# Nanobody design review: ATP synthase epsilon chain

A proline in a short loop between strands was the landmark of this site on the ATP synthase epsilon chain from a Clostridiaceae bacterium. Every structure and binding effect described here was computed, and none was measured.

Target sequence: MKSMPPGMTWTDDMKRMVLTLLTPTRTLYYEDGDLVTLTTKDGSEGFMANHIPTLVEVVPGPLRYRIPGSEGGEEDWRIFFVSVGYAEIQGDHVTVVVNAAELPQEIDYERAREALLRAQKRLAKEDISELEQKHARHGIRRAEARLAFYRRYVESKDL

Starting nanobody, 121 residues: QVQLVETGGGLVQPGGSLRLSCTASGFTEDFFVSNWVRQAPGKGLEWLSGIFKRSSITYYADSVKGRFTISRDNAKNTLYLQMNSLQPDDTAVYFCARYTKIRRGGAKAYWGQGTQVTVSS

Predicted starting complex, target first:
């Protein structure tokens, strides 16, 4: 890799996006990428440097952080399954606060499948309260997202 | 020498209110994000609310929106959680979790030891 693409400068097109990822047990910090994608209620949303200040609610799903490649090389990605939480995007920083963040190799497929079955059984109870119903639906969405993440990033090894 | 201490927990009847405090001592850096977290008996952690120092943007989990209010008093180095309309399902140990930036651009998490809230008639 010897030069930048034509028409590109060292400023806006190459600006880094700092990712801070916080959970109860992890404090992760990365400054080598330029794009963060999060899963929100509206689907997958991408954020780059110079984004206007915003707060997003994060739903269970992939968090992806692009590490740009040099000329002739492929871009690389840091990939996590994240649970429910929220993120602040401001300037060239994204701070993500979630209950869990798991690497692809950390996902226990069988435990996730069992969690899905348990949540489905809870939802099927005749006298379930509105609060328990909400909790069960949240559990279903979280388990389904974890299983989908496993299939995509562990079994098929997509990017 | 640094510590976070939660206070304000206790026993309250359904429909009641409590105000939790998290006082920081010994810190030389400000917290760039601060959160309240709870753990009900036999359950995992639930992030309830957060506040970012720079933007003052607040976040609330759906389970507590409209009932709980997070706030800060920087002069007293204290984070608050006002809890109204408490229900038995709010019974838990409540923790504050606050983060400082470190010199290399990372973050360090600090946790209090928690305060018990019990909602029962």
């Amino acid at each position: 890799m010897k030069s930048m693409p034509p028409g590109m400068t060292w400023t806006d097109d190459m600006k880094r996006m700092v990712l801070t990822l916080l959970t109860p047990t992890r404090t992760l910090y990365y400054e080598d990428g330029d794009l963060v994608t999060l899963t929100t209620k509206d689907g997958s949303e991408g954020f780059m440097a110079n984004h206007i200040p915003t707060l997003v609610e994060v739903v269970p799903g992939p968090l992806r952080y692009r590490i740009p490649g040099s000329e002739g090389g492929e871009e690389d990605w840091r990939i996590f399954f994240v649970s429910v939480g929220y993120a602040e995007i401001q300037g060239d920083h994204v701070t993500v606060v979630v209950n869990a963040a798991e690497l692809p190799q950390e996902i226990d497929y069988e435990r996730a499948r069992e969690a899905l079955l348990r949540a489905q059984k809870r939802l099927a109870k005749e006298d379930i309260s509105e609060l328990e119903q909400k909790h069960a639906r949240h559990g279903i969405r979280r388990a389904e997202a974890r299983l989908a993440f496993y299939r995509r990033y562990v079994e098929s090894k997509d990017l | 020498q640094v510590q976070l201490v939660e206070t304000g927990g206790g026993l309250v009847q359904p429909g009641g209110s409590l105000r939790l405090s998290c006082t920081a001592s010994g810190f030389t850096e400000d917290f760039f994000v601060s959160n309240w977290v709870r753990q009900a008996p036999g359950k995992g952690l639930e992030w309830l609310s957060g506040i970012f120092k720079r933007s003052s943007i607040t976040y609330y989990a759906d389970s507590v929106k409209g009932r709980f209010t997070i706030s800060r008093d920087n002069a007293k180095n204290t984070l608050y959680l006002q809890m109204n309309s408490l229900q038995p399902d709010d019974t838990a140990v409540y923790f504050c979790a606050r983060y400082t930036k470190i010199r290399r651009g990372g973050a360090k998490a600090y946790w209090g030891q928690g305060t018990q809230v019990t909602v029962s008639s």

Numbering runs sequentially along each chain and follows no antibody scheme. The proline, target P24, sat against the binder's framework residues L45, W47 and W111. The binder's CDR2 loop lay across the strands bearing target L55, Y86, E88, Q90 and T95, while CDR3 reached target L22, T23 and T27. Each step edited the binder and was compared with the reference, the best design up to that point.

## 1. T58->S and Y99->L

T58->S with Y99->L was predicted to make the binder far looser than the reference. In CDR2, T58 had only grazed target L55. In CDR3, Y99 had rested against target L22 and T27 and hydrogen-bonded to the backbone of T23.

The variant could not be placed on the target with confidence. Leucine lacks tyrosine's ring and hydroxyl, a plausible cause, though this step did not separate the edits. Neither was kept.

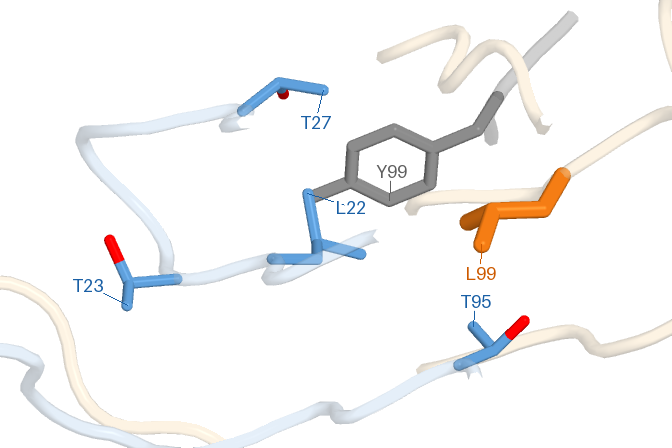
Y99->L near target L22, T23, T27 and T95, with the old side chain gray, the new one orange and target residues blue. In every panel, a dashed line is a polar contact in that particular model; only those that persist from model to model count as bonds in the text.

## 2. Y99->E

Versus the reference, the Y99->E variant was computed to be much the weaker binder. No reliable pose emerged, and here the loss belonged to position 99 alone. Glutamate probably failed because a charged carboxylate is costly to bury and offers no broad face to target L22 and T27. The tyrosine stayed.

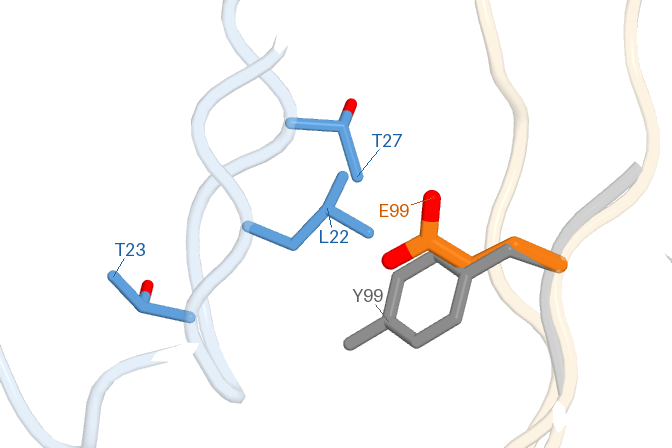
Y99->E laid onto the earlier design's pose, with target L22, T23 and T27.

## 3. R54->A and Y99->G

With R54->A and Y99->G, the design ranked far below the reference in predicted binding. R54 in CDR2 had leaned on target Q90, and alanine removed most of that side chain. Glycine left nothing to fill the tyrosine's place beside target L22 and T27, and the binding pose became uncertain.

The result fitted a need for Y99, although the alanine's share was unknown. The starting design remained the reference.

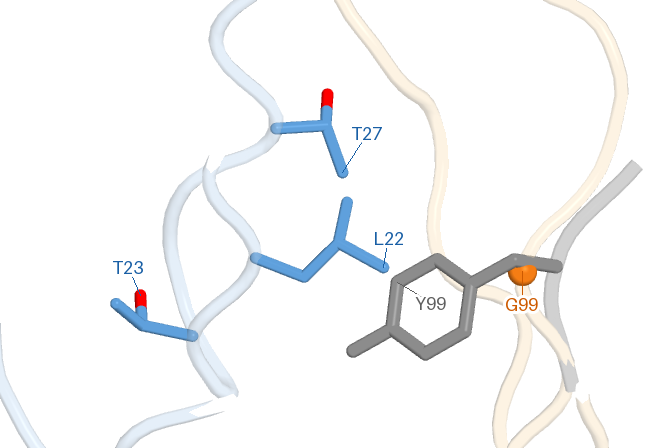
Y99->G superimposed on the earlier design's pose, beside target L22, T23 and T27.

## 4. I57->F

In this binder, I57->F boosted predicted binding. The CDR2 isoleucine had touched only target L55, whereas phenylalanine kept that contact and extended over P53 and T54. Its longer, flat side chain probably covered more of this largely nonpolar patch, where a target loop runs into a strand. The variant became the reference.

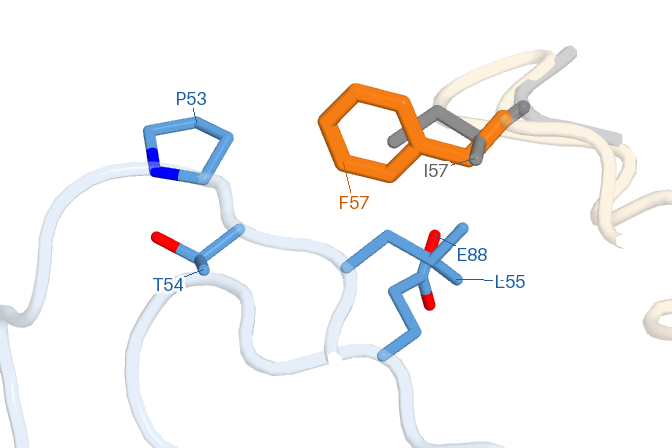
I57->F with target P53, T54, L55 and E88.

## 5. F52->Y and G105->R

The prediction for F52->Y with G105->R was a far worse binder. F52 in CDR2 had nestled among target L55, Y86, E88 and T95, while G105 in CDR3 had just brushed target Y29.

The variant had no dependable pose from which to read new contacts. An added hydroxyl may have been hard to accommodate in the close surroundings of position 52, but the arginine could also have contributed. Both edits were dropped.

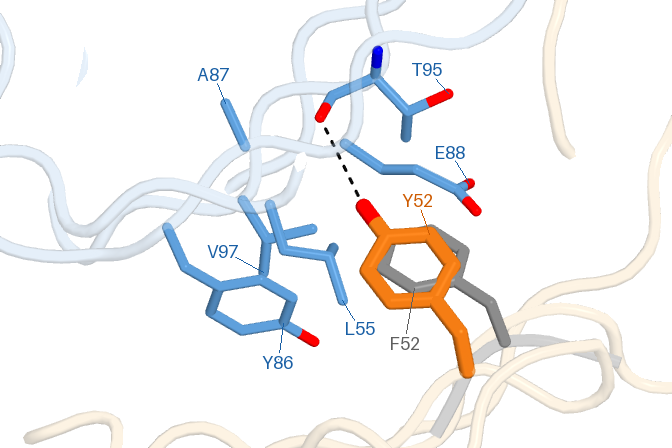
F52->Y among target L55, Y86, A87, E88, T95 and V97.

## 6. T100->R and K101->R

T100->R with K101->R was modelled as making the binder tighter than the reference. Position 100 in CDR3 had no lasting target contact before or after. Its neighbour K101 had skimmed target H93, and R101 instead hydrogen-bonded to target T20.

Farther along the loop, R103 gained packing and a hydrogen bond with target Y29, and R104 met target V18. Binder K43 lost its proximity to the like-charged target R122, while binder W47 lost its hold on target V98. Arginine's broad hydrogen-bonding group may have helped CDR3 settle against the strands, though neither edit could be credited alone. Both were carried forward.

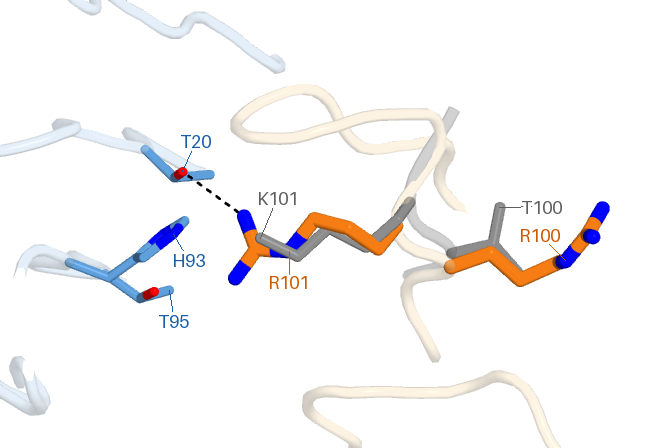
T100->R and K101->R, with target T20, H93 and T95.

## 7. R54->Q and S56->G

Against the reference, the variant with R54->Q and S56->G was predicted to be the stronger binder. Glutamine lay against target Q90 as arginine had, and position 56 made no persistent contact in either form.

The contact changes fell elsewhere. Binder W47 gained target L22 and recovered its packing and backbone hydrogen bond with V98. Binder N35 and F52 lost their contacts with target Y86, and binder Y59 left target E57. A more flexible, less charged CDR2 may have let the framework seat better, but the local contacts did not explain the gain. The pair entered the reference.

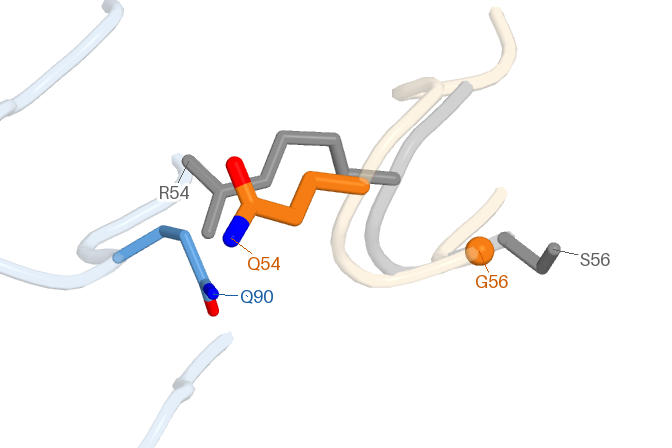
R54->Q and S56->G, with target Q90.

## 8. R101->F

With R101->F, the binder ranked alongside the reference in computed binding. In the current reference, R101 lay against target H93 and hydrogen-bonded to it. Phenylalanine gave up the bond but touched both H93 and target Y29, and binder F32 gained target T95. Aromatic packing seemingly made up for the lost polar interaction. R101 was retained.

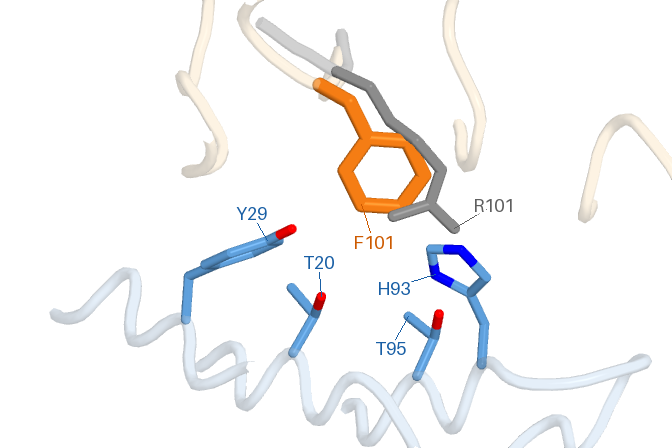
R101->F beside target T20, Y29, H93 and T95.

## 9. F32->H and F57->W

Together, F32->H and F57->W sharply reduced predicted binding. F32 in CDR1 had rested on target T20, whereas the more polar histidine found no stable partner. Tryptophan at 57 still covered target P53, T54 and L55 and also reached E88.

The backbone of binder S55 gained hydrogen bonds to target E88 and Q90, and binder Y99 regained its bond to the target T23 backbone. However, binder W47 left target L22, Q54 left target Q90, and R101 lost its bond to target H93. Lost packing at 32, extra bulk at 57 or both could have outweighed the new bonds. Neither edit was kept.

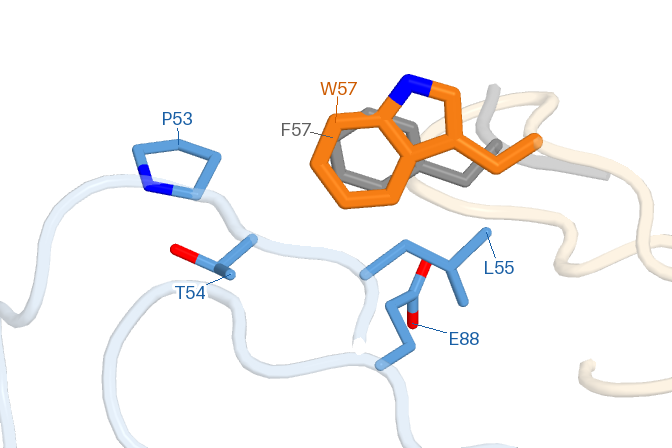
F57->W against target P53, T54, L55 and E88.

## 10. G105->T and G106->E

G105->T with G106->E left the modelled binder neither tighter nor looser than the reference. These CDR3 glycines had made only glancing contact, G105 with target V18, Y29 and E31, and G106 with Y29. Threonine now settled against V18 and E31, and glutamate against Y29.

The added packing may have been offset by lost backbone freedom, or by bringing an acid near target E31. The glycines stayed.

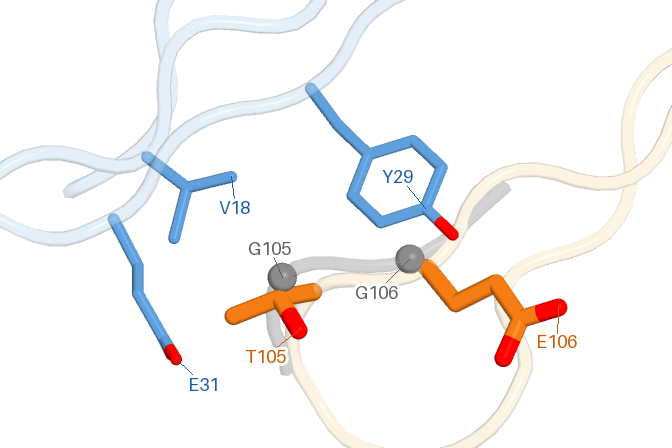
G105->T and G106->E near target V18, Y29 and E31.

## 11. G105->R

Compared with the reference, the G105->R variant was predicted to be an equally good binder. Arginine held no regular contact where glycine had brushed target V18, Y29 and E31, so those light touches appeared dispensable.

This pointed to F52->Y as the likelier cause of the loss in step 5, although the reference had changed since then. The edit was not adopted.

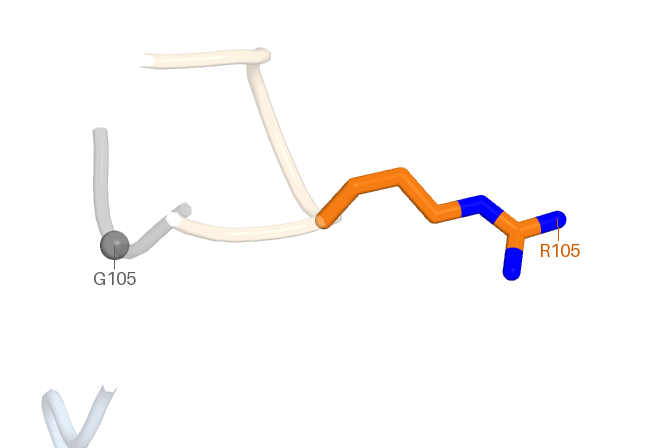
G105->R with the old binder laid onto the new pose and no target residue close enough to draw.

## 12. R103->I and R104->H

With R103->I and R104->H, expected binding was level with the reference. R103 no longer held target Y29 as it had in step 6, and R104 only grazed target E31. Neither replacement engaged the target consistently. Positive charge at this part of CDR3 therefore seemed unnecessary, and the reference stood.

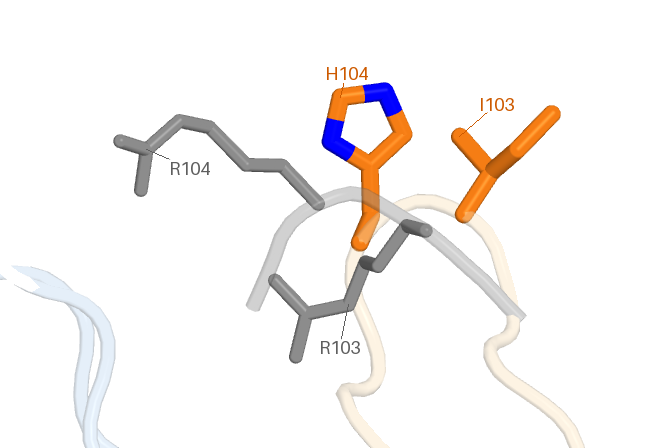
R103->I and R104->H, with the old binder overlaid on the new pose and no target residue near enough to show.

## 13. A109->S

A109->S did not appreciably alter predicted binding. Both small side chains, late in CDR3, made only faint contact with target T27, and the serine hydroxyl gained no bond to the target. Binder Y99 lost its packing against T27, suggesting that this part of the tyrosine's role was not decisive by itself. Alanine was retained.

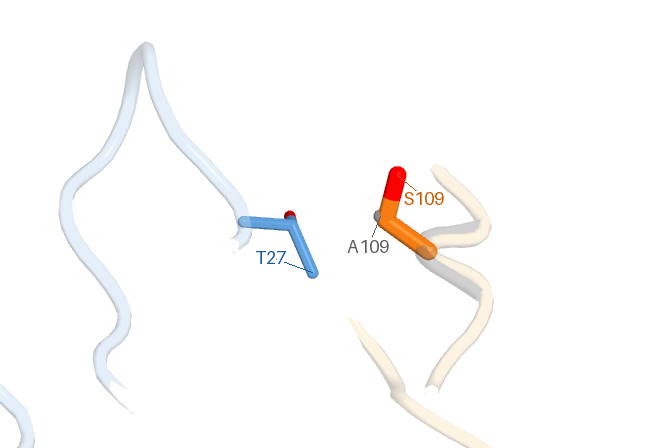
A109->S beside target T27.

## 14. R104->Y

The computed verdict on R104->Y was a neutral change. Arginine's marginal contact with target E31 disappeared, and tyrosine found no lasting replacement. As with histidine in step 12, the ring probably had no target surface to lie against. The reference was unchanged.

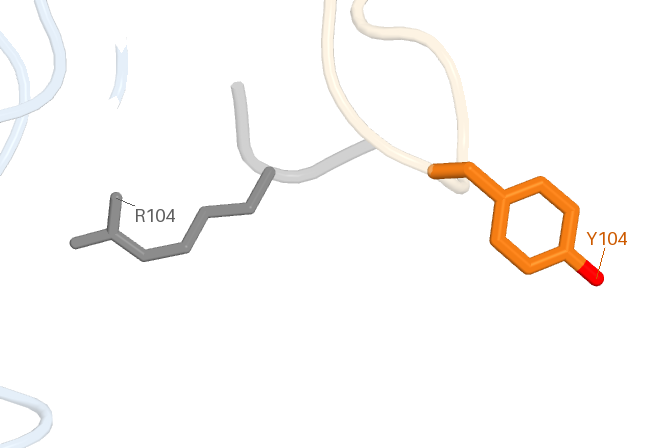
R104->Y with the old binder placed on the new pose and no target residue within drawing range.

## 15. Q54->E and G105->N

Q54->E with G105->N was predicted to make the binder neither tighter nor looser than the reference. Glutamate lay against target Q90 just as the similarly shaped glutamine had, so a negative charge appeared tolerable there. Asparagine at 105 kept only a light touch on target Y29. Neither edit was carried forward.

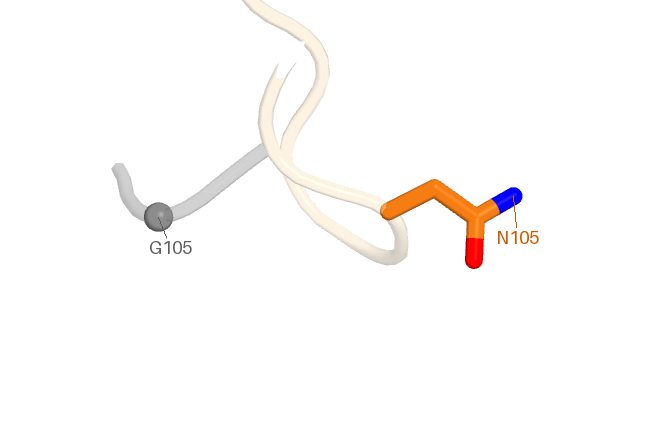
G105->N with the old binder superimposed on the new pose and no target residue close enough to appear.

## 16. F52->S and R104->S

Versus the reference, the variant with F52->S and R104->S was modelled as the weaker binder. F52 had packed against target L55, E88 and T95, and serine exchanged that for a hydrogen bond to E88. Position 104 traded a faint contact with target E31 for one with Y29.

The pose shifted. Binder N35 and W47 gained hydrogen bonds to target Y86 and N99 respectively, and binder Y59 moved from target V97 to L55. W47 left target L22, and the backbone of binder Y60 lost its bond to target Y86. Since position 104 had tolerated other edits, the missing phenyl ring was the likelier cause, though it was not tested alone. Both edits were dropped.

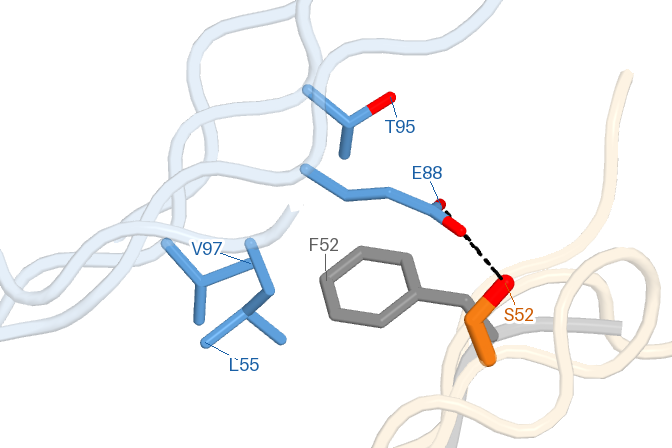
F52->S among target L55, E88, T95 and V97.

## The best design and what the target wants

The best design in the series was the reference from step 7, carrying R54->Q, S56->G, I57->F, T100->R and K101->R. It ranked far above the start in predicted binding, and its interface was modelled with confidence.

Final sequence: QVQLVETGGGLVQPGGSLRLSCTASGFTEDFFVSNWVRQAPGKGLEWLSGIFKQSGFTYYADSVKGRFTISRDNAKNTLYLQMNSLQPDDTAVYFCARYRRIRRGGAKAYWGQGTQVTVSS

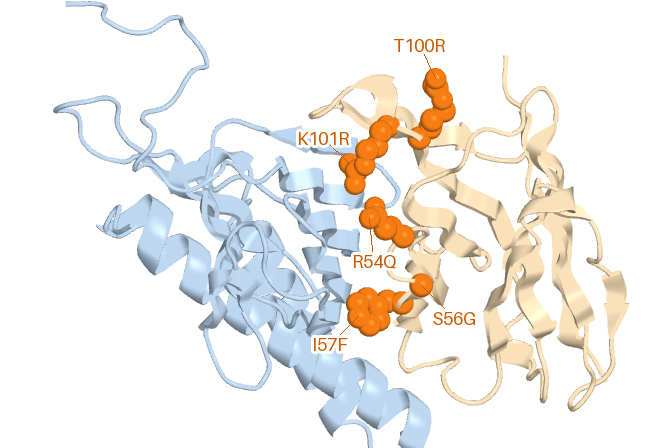
The whole final complex, with the target pale blue, the binder pale orange and side chains that differ from the start as orange spheres.

The predictions favored an aromatic core with polar contacts around it. Binder V37, L45, W47 and W111 surrounded target P24, and W47 also spanned target L22, T23 and V97 to N99. Binder Y59, Y60 and K65 engaged target Y86, and binder S55 hydrogen-bonded to target E88. These positions were never varied, nor was binder D62, which remained near the like-charged target E57.

Among the edited positions, the predictions favored tyrosine at 99 against target L22 and T27, phenylalanine at 52 against L55, E88 and T95, and phenylalanine at 57 over P53 to L55. Position 101 accepted arginine or phenylalanine beside target H93, and position 54 accepted glutamine or glutamate beside target Q90. The arginines at 100 and 101 were supported only as a pair, as were Q54 and G56. Edits confined to 103 through 106, or to 109, offered no predicted gain.

The predictions argued against replacing Y99, against combining H32 with W57 and, on the evidence of paired edits, against tyrosine or serine at 52. Where that aromatic packing was disturbed, new hydrogen bonds did not restore predicted binding.